# Fitting a minibinder to TATA-box-binding protein

TATA-box-binding protein recognizes promoter DNA and helps start transcription. The target here is the version from the spider mite Tetranychus urticae.

The site is a broad face of beta strands and neighboring loops, mixing hydrophobic side chains with asparagines and positively charged lysines. A 70-residue minibinder meets it mainly with one helix, three strands and their loops. All structures and binding effects described here are inferred by computation, not measured.

Target sequence: MMDTLNNKPEISNVVIKYHLTRFPFKLAELSEYFPGIDYRPKRFSGAILKFETACLLIFNYGKINVVGAKSIESADSTIAAFCMKLNLPIEFHHRQIVNMVGTSNFKRKINLDKLSREKPRMFEYYPELFPAAYYRNEKKKCLLFHTGKMIITGCKTYKDIESLNNEVSLCLLLYGYL

Starting binder: MDIDELYLAALRALVGHPTISVTVFDDEDPGYVLQLEKDGKRPDVYPFDEDDVSKEKVLEAVDEFLEELQ

Backbone model:
Amino acid sequence: MMDTLNNKPEISNVVIKYHLTRFPFKLAELSEYFPGIDYRPKRFSGAILKFETACLLIFNYGKINVVGAKSIESADSTIAAFCMKLNLPIEFHHRQIVNMVGTSNFKRKINLDKLSREKPRMFEYYPELFPAAYYRNEKKKCLLFHTGKMIITGCKTYKDIESLNNEVSLCLLLYGYL
Amino acid sequence: MDIDELYLAALRALVGHPTISVTVFDDEDPGYVLQLEKDGKRPDVYPFDEDDVSKEKVLEAVDEFLEELQ
């Protein structure tokens, strides 16, 4: 049944936090290695660096978020390149996925007005404010568009993305929307 | 601050710009981060310390992003 929907989610964004084992730099010194780095401590406590295809948020003591990577492998490659540029070992005290975003598409138009009336506690839909139905299950959330496109966020694993996608898919099937 | 309120505020402000992807996440450091990404390119990132975030500041970041596109 789910295989016939052909709506397997794809990862579109990953945020990973790394705590490097060695980071003998003050943030102000990073401009010597990265002239375009944005470090304005009165506005924000960390440094902001556009690096390769992602952005880095760099804090004291080697705490670094890689933001906007398209895959886990890309995030790990980005932090590795950063470490290499600074002649640091590629070693972490800690590595944690902070957020993962997926997208899927049911490839069917969905009557969001009807859905929000039938499932008012599940789907929040105010089309005058935004043209998607909003569903939250704990920290995981999705936006469902009338075109059948869905954005899934607040996840930390692909399995979580699949689980939320399957939950919404089952609901739509049972109530005759698919 | 409710992270979902920040996310929805940014989404509403960008309703006329369907090619811009919005992500908001929180973490102990930096507190809150707004990511804005046009056409799958490297995102612009707008971080906020935990005690220095508001819907108004998120909307200012959205306006800054849109000005940079023109």
């Amino acid at each position: 049944m789910m295989d016939t929907l052909n709506n397997k989610p794809e990862i579109s964004n990953v945020v990973i936090k790394y705590h490097l084992t060695r980071f003998p730099f003050k943030l102000a010194e990073l401009s010597e290695y990265f002239p375009g780095i944005d470090y304005r401590p009165k506005r924000f406590s960390g440094a902001i660096l556009k690096f390769e295809t992602a952005c880095l948020l760099i804090f004291n003591y080697g705490k670094i978020n890689v933001v906007g990577a398209k895959s886990i492998e890309s995030a790990d490659s980005t932090i590795a390149a950063f470490c290499m540029k600074l002649n640091l070992p590629i070693e972490f005290h800690h590595r944690q996925i902070v957020n993962m975003v997926g997208t899927s598409n049911f490839k069917r138009k969905i009557n969001l007005d009807k859905l929000s009336r039938e499932k008012p506690r599940m789907f929040e839909y105010y089309p005058e404010l935004f043209p998607a139905a909003y569903y939250r299950n704990e920290k995981k959330k999705c936006l469902l568009f009338h075109t059948g496109k869905m954005i899934i966020t607040g996840c930390k694993t692909y399995k979580d993305i699949e689980s939320l996608n399957n939950e919404v898919s089952l609901c739509l099937l049972l109530y005759g929307y698919l | 601050m409710d992270i979902d309120e920040l996310y929805l505020a940014a989404l509403r402000a960008l309703v006329g710009h369907p090619t811009i992807s919005v992500t908001v996440f929180d973490d102990e450091d930096p507190g809150y981060v707004l990511q804005l990404e046009k056409d799958g390119k490297r995102p612009d990132v707008y971080p906020f310390d935990e005690d220095d975030v508001s819907k108004e500041k998120v909307l200012e970041a959205v306006d800054e992003f849109l000005e940079e596109l023109q």

Each variant is compared with the template, meaning the best design so far. Changes always refer to the binder.

## The third strand and the loop before it

How does P47L change affinity for the target?

Result: It probably raises it. In the binder's third strand, Pro47 rests against target Phe44, Ile48 and Leu57. Leucine keeps only Phe44 and Ile48, so its own contacts do not explain the gain. Elsewhere, binder Val45 reaches target Ile48, and binder Val24 forms a backbone hydrogen bond to target Asn99, suggesting a better overall fit. This variant becomes the template.

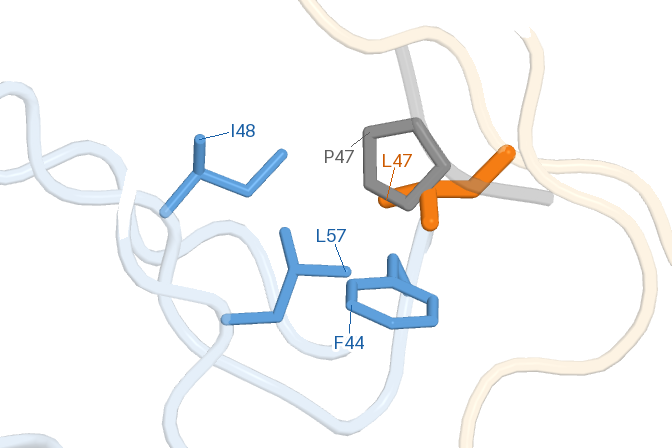
P47L beside target Phe44, Ile48 and Leu57, with the old side chain gray, the new one orange and target residues blue. Only one of the repeated predictions is pictured each time, with dashes for its possible hydrogen bonds; the discussion ignores those that don't recur across predictions.

Suppose Y7F, Q35L and R42H go in together. Would that be an upgrade?

Result: No, a large predicted downgrade. In the binder's first helix, position 7 loses its hydroxyl and trades target Tyr134 and Lys141 for Leu143. Binder Leu35 and His42 keep their predecessors' partners, but other contacts along the helix disappear. The helix may be less well seated, though no single change can be blamed.

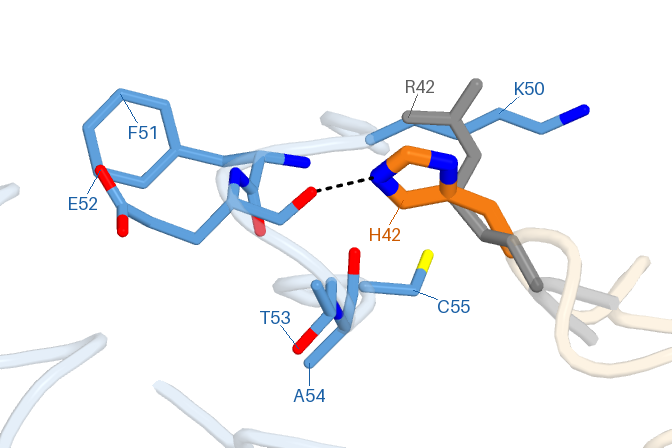
R42H beside the target stretch from Lys50 to Cys55.

What would you predict for target engagement after L11Q, R42Q and L47P?

Result: Probably stronger engagement. Binder loop residue Gln42 keeps arginine's hydrogen bond to the backbone of target Glu52 and adds one to that of Ala54. A neutral amide may also sit more comfortably beside positive target Lys50. In the binder helix, Gln11 still touches target Phe130 and Leu143, while the restored Pro47 meets only target Phe44. The credit cannot be divided, and all three changes carry forward.

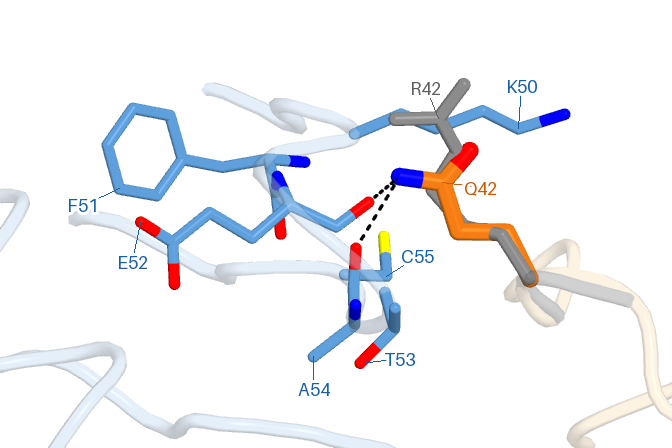
R42Q with target Lys50, Glu52, Thr53 and Ala54.

## The first strand and the helix side

Does V24A make this a better binder?

Result: No, it is predicted to be far worse. The backbone hydrogen bond from the binder's first strand to target Asn99 disappears, and alanine only grazes target Val98. The pose shifts, with binder Tyr7 leaving target Tyr134, Lys141 and Thr153. Valine favors a strand conformation, so its role may be to hold the backbone in place.

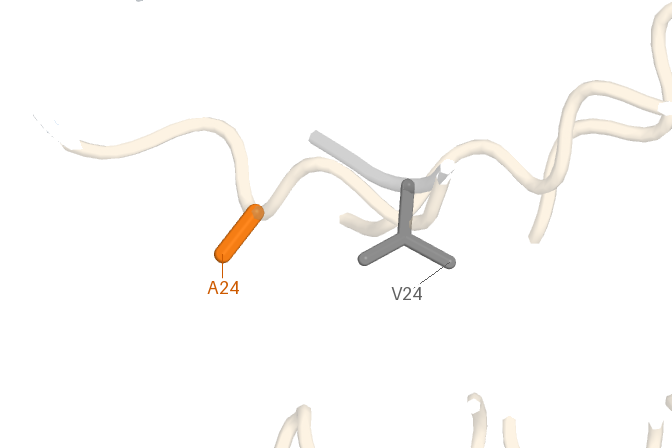
V24A, with the old binder laid onto the new pose.

What effect do V24L, D27H and Q42I have on affinity?

Result: Predicted affinity falls sharply. Binder Leu24 finds no lasting partner. Further along that strand, His27 keeps a hydrogen bond to target Asn65 but gives up aspartate's salt bridge to target Lys17. Binder Ile42 preserves the loop's packing without its hydrogen bonds to the target backbone. Any of these losses could contribute.

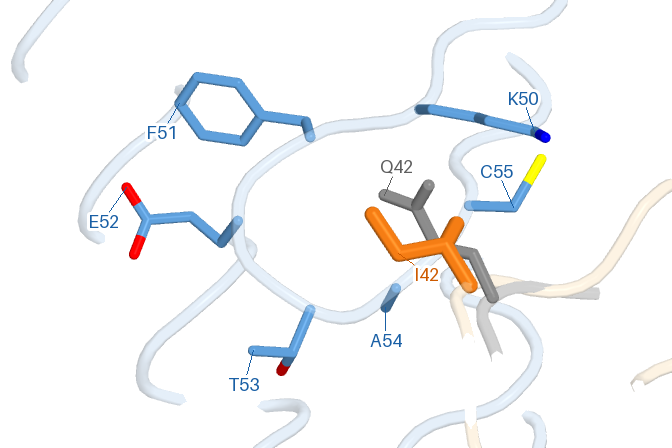
Q42I alongside target Lys50 through Cys55.

How does V15A change affinity?

Result: It probably leaves it about the same. Binder Val15, in the loop after the first helix, touches target Phe130 and Pro131. Alanine keeps only Phe130, suggesting that the proline contact contributes little. The template retains valine.

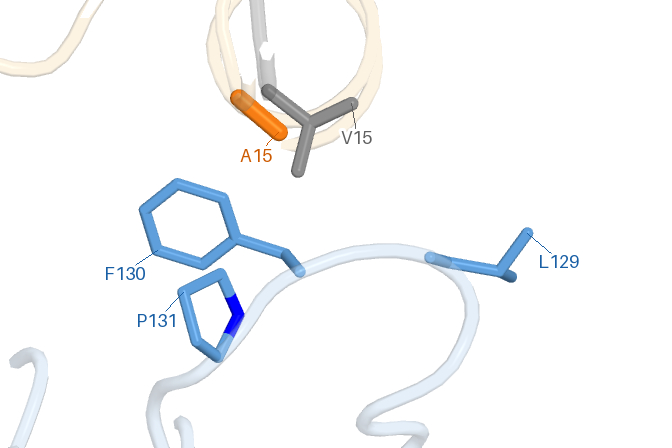
V15A near target Leu129, Phe130 and Pro131.

Would swapping in D4G, D26N and P47Q be an upgrade?

Result: No, a predicted downgrade. Glycine removes binder Asp4's salt bridges to target Arg136 and Lys141, and may loosen the helix. Binder Asn26, like the aspartate before it, only brushes target Val98. New hydrogen bonds from binder Gln47 to target Ser45, and a salt bridge from binder Asp2 to target Arg136, apparently cannot compensate.

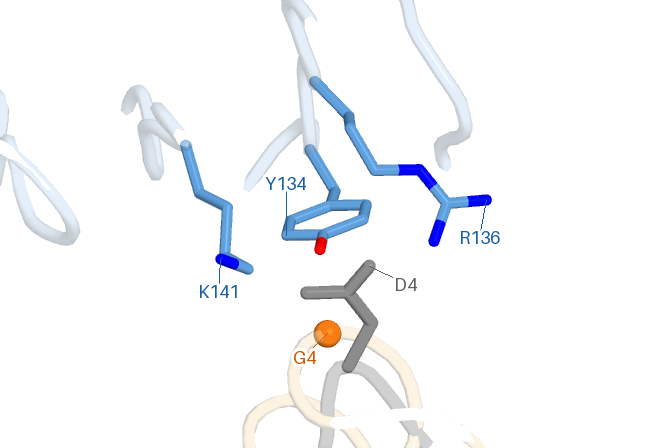
D4G beside target Tyr134, Arg136 and Lys141.

## The central sheet and its aromatic rim

What is the likely consequence of F25Y for target engagement?

Result: Probably weaker engagement. Binder Phe25 lies in the first strand against target Val15, Val67, Val98 and Asn99. Tyrosine keeps these and adds a hydrogen bond to target Asn65, but binder Tyr7 loses packing elsewhere. Accommodating a hydroxyl in this largely hydrophobic patch may cost more than the new bond returns.

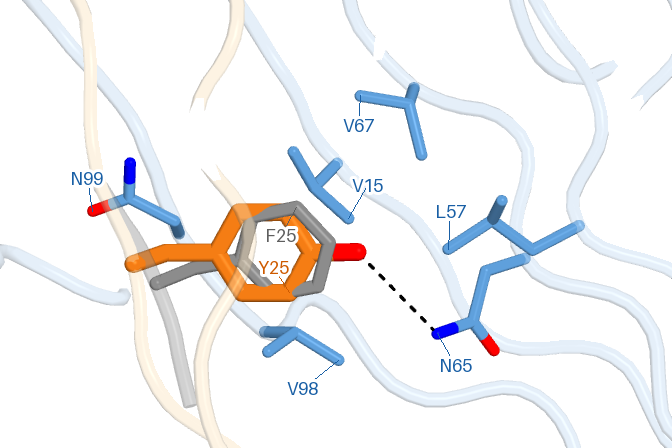
F25Y among target Val15, Asn65, Val67, Val98 and Asn99.

Does V33I make for a better binder?

Result: No, a worse one is predicted. Val33, in the binder's second strand, only skims target Leu57, whereas isoleucine presses against both Leu57 and Phe44. Meanwhile, binder Asp27 loses its hydrogen bond to target Asn65, and binder Asp29 leaves target Phe59. The extra bulk may displace its neighbors.

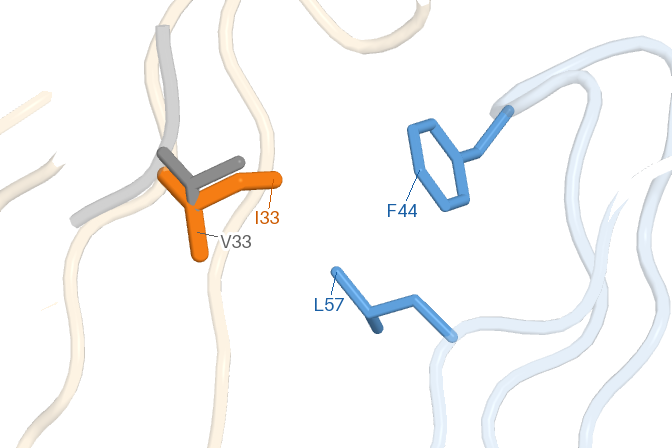
V33I with target Phe44 and Leu57.

How would you rate the effect of P30E on affinity?

Result: No discernible effect is predicted. Pro30, in the binder's second strand, nestles against target Phe44 and Phe59. Glutamate exchanges the Phe44 contact for a hydrogen bond to target Ser45, while binder Asp29 trades target Phe59 for a salt bridge to Lys17. The exchanges seem to cancel, and the template stays.

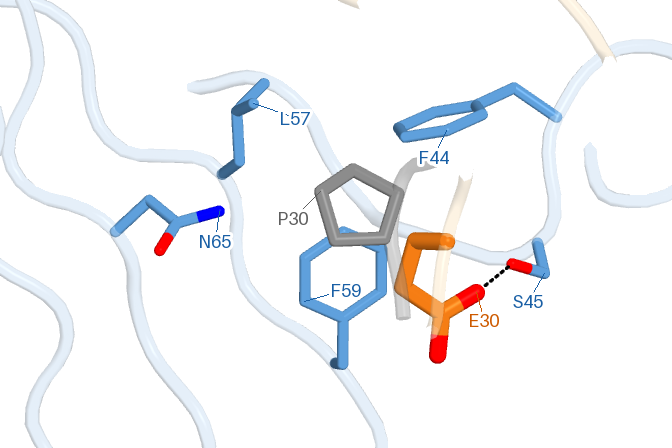
P30E near target Phe44, Ser45 and Phe59.

How does P47D change affinity for the target?

Result: It probably lowers it a great deal. Aspartate still touches target Phe44, but binder Tyr7 loses target Tyr134 and Lys141, and binder Phe25 loses target Asn99. Proline and leucine both serve in templates here, so a plausible cause is the cost of stripping water from a charge beside an aromatic ring.

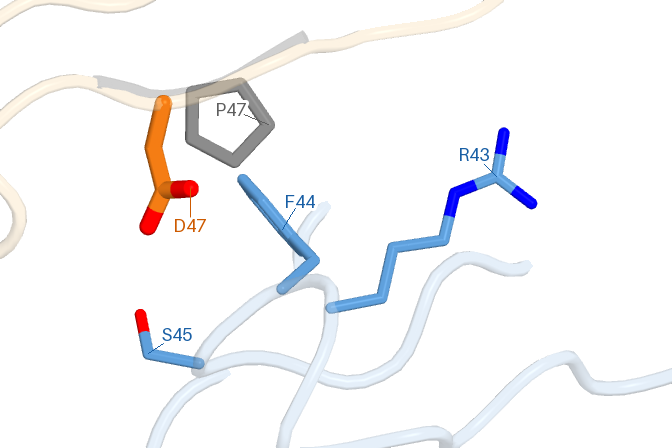
P47D beside target Arg43, Phe44 and Ser45.

Suppose T23Q, P30M and E64D are swapped in. Is that an upgrade?

Result: No, the prediction is more of a wash. In the binder's first strand, Gln23 turns glancing contacts into packing against target Val101 and a hydrogen bond to Thr153. Binder Met30 adds target Leu57 and Asn65. However, the shorter Asp64 in the binder's second helix loses the salt bridge to target Arg43, and binder Val24 and Asp27 lose their hydrogen bonds. None of these changes is kept.

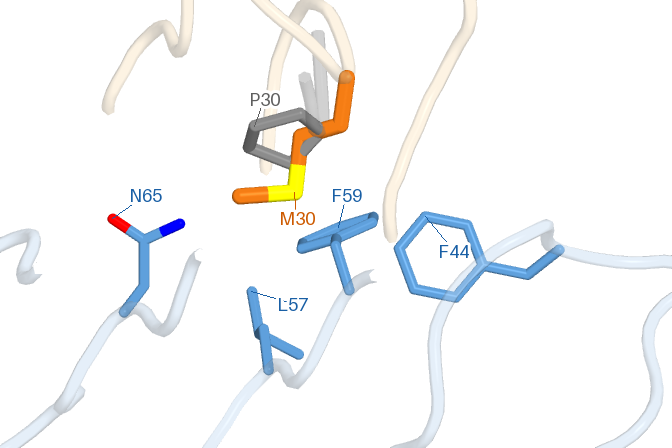
P30M among target Phe44, Leu57, Phe59 and Asn65.

## Polar and nonpolar contacts across the strands

What would you predict for engagement after Q35I?

Result: Probably much weaker engagement. Gln35, in the binder's second strand, both leans on target Val67 and hydrogen bonds to target Asn13. Isoleucine can only do the first job. Binder Thr23 picks up a bond to Asn13, but binder Tyr7 loses packing, so the glutamine's amide may help align the wider interface.

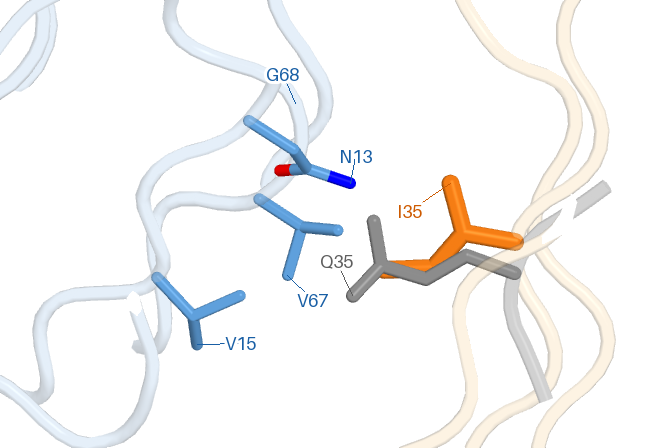
Q35I with target Asn13, Val15, Val67 and Gly68.

Do E37Q, D44S and V45A make this a better binder?

Result: No, it is predicted to be little different. In the binder's second and third strands, Gln37 and Ser44 replace salt bridges with hydrogen bonds to target Lys70 and Lys50, respectively. Binder Ala45 scarcely reaches valine's patch of target Ile48, Cys55, Leu57 and Val67, and binder Gln42 loses target Thr53 and Ala54. New contacts from binder Thr23 to target Asn99, Val101 and Thr153 may offset this. The template is unchanged.

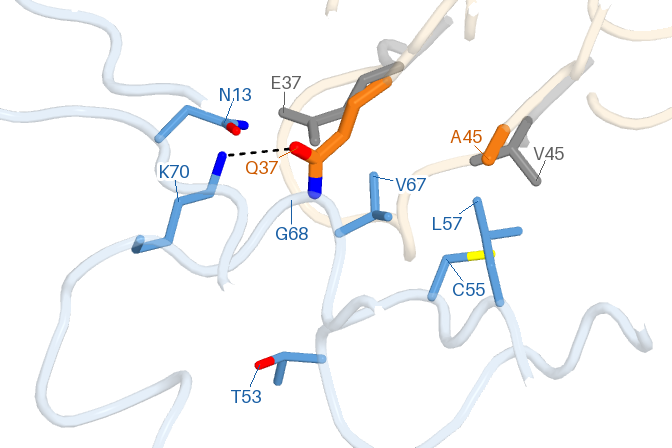
V45A and E37Q near target Cys55, Leu57, Val67 and Lys70.

What effect do D27H, Q35F and Q42N have on affinity?

Result: Computed affinity drops steeply. Binder His27 loses target Lys17, Asn65 and Val98, touching Phe44 instead. Binder Phe35 covers more surface but lacks the hydrogen bond to target Asn13, and the shorter binder Asn42 makes no consistent contact. Extra packing seems a poor substitute for these polar links, though the changes cannot be judged separately.

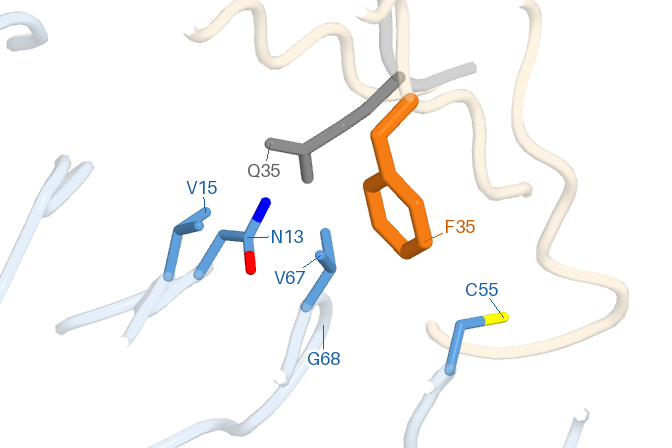
Q35F among target Asn13, Cys55, Val67 and Gly68.

How does F25E change affinity?

Result: It probably lowers it greatly. Glutamate stays against target Val15 and Asn99 but loses Val67 and Val98, and binder Tyr7 again sheds contacts. Together with F25Y, this suggests that the target's valine patch prefers a wholly nonpolar partner.

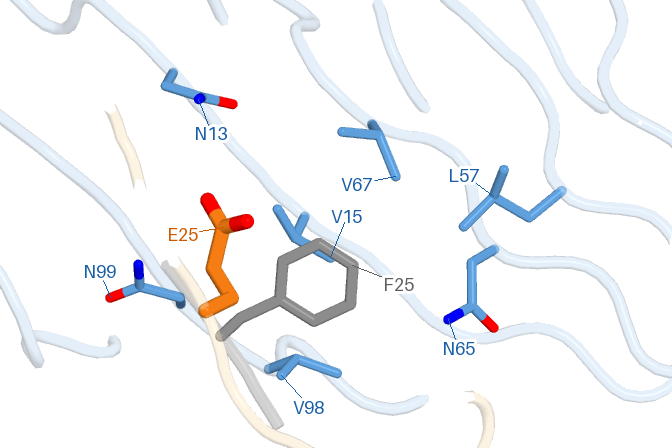
F25E beside target Val15, Val67, Val98 and Asn99.

Suppose P30A is swapped in. Would that be an upgrade?

Result: Yes, a predicted upgrade. Alanine keeps proline's contacts with target Phe44 and Phe59, while binder Asp29 gains a salt bridge to target Lys17 and packs against Lys63. That bridge also appears in the Glu30 and Met30 variants, but there Asp29 loses target Phe59. A small side chain may let it have both. This change is kept.

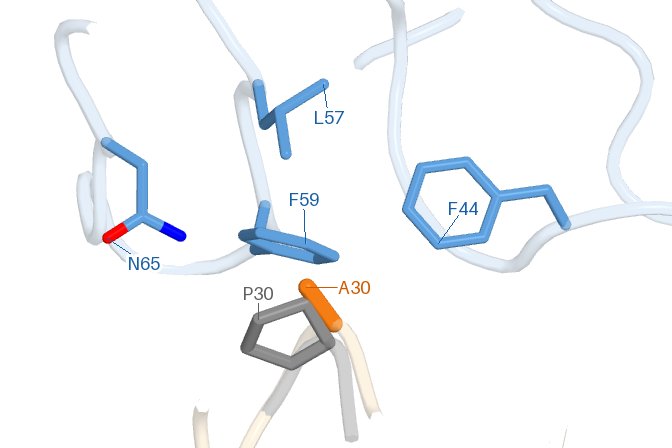
P30A with target Phe44, Leu57, Phe59 and Asn65.

## The whole interface

The best design carries L11Q, P30A and R42Q, with position 47 back at its original proline. It is predicted to bind far better than the starting design, and its interface is modelled with confidence.

Final binder: MDIDELYLAAQRALVGHPTISVTVFDDEDAGYVLQLEKDGKQPDVYPFDEDDVSKEKVLEAVDEFLEELQ

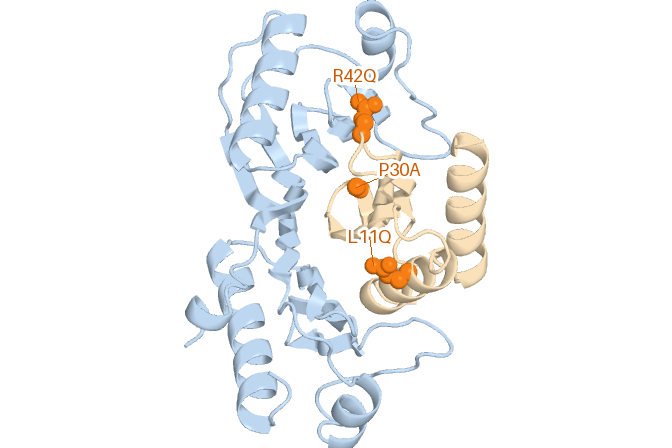
The final complex, with the target pale blue, the binder pale orange and side chains that differ from the start as orange spheres.

At the center, the predictions favor a nonpolar ring, binder Phe25, on the target's valine patch. They support it with valines at binder positions 24 and 33, and with Gln35 offering an amide to target Asn13. At the target's aromatic rim, they favor alanine at binder position 30 and proline or leucine at 47.

Around that center, the favored design pairs binder Asp4 with target Arg136 and Lys141, and binder Asp27 and Asp29 with target Lys17 and Lys63. Binder Gln42 reaches the target backbone, and binder Tyr7 seats the helix against target Tyr134 and Lys141. These positions are never changed alone, so their individual value is less certain, although Tyr7 loses contacts in most variants predicted to bind worse. Binder position 15 tolerates trimming, as do 37, 44 and 45 when changed together.

The predictions argue against a hydroxyl or negative charge at binder position 25, aspartate at 47, alanine at 24, extra bulk at 33 and a hydrophobic replacement for Gln35. An added contact seems to help only when the rest of the interface stays seated.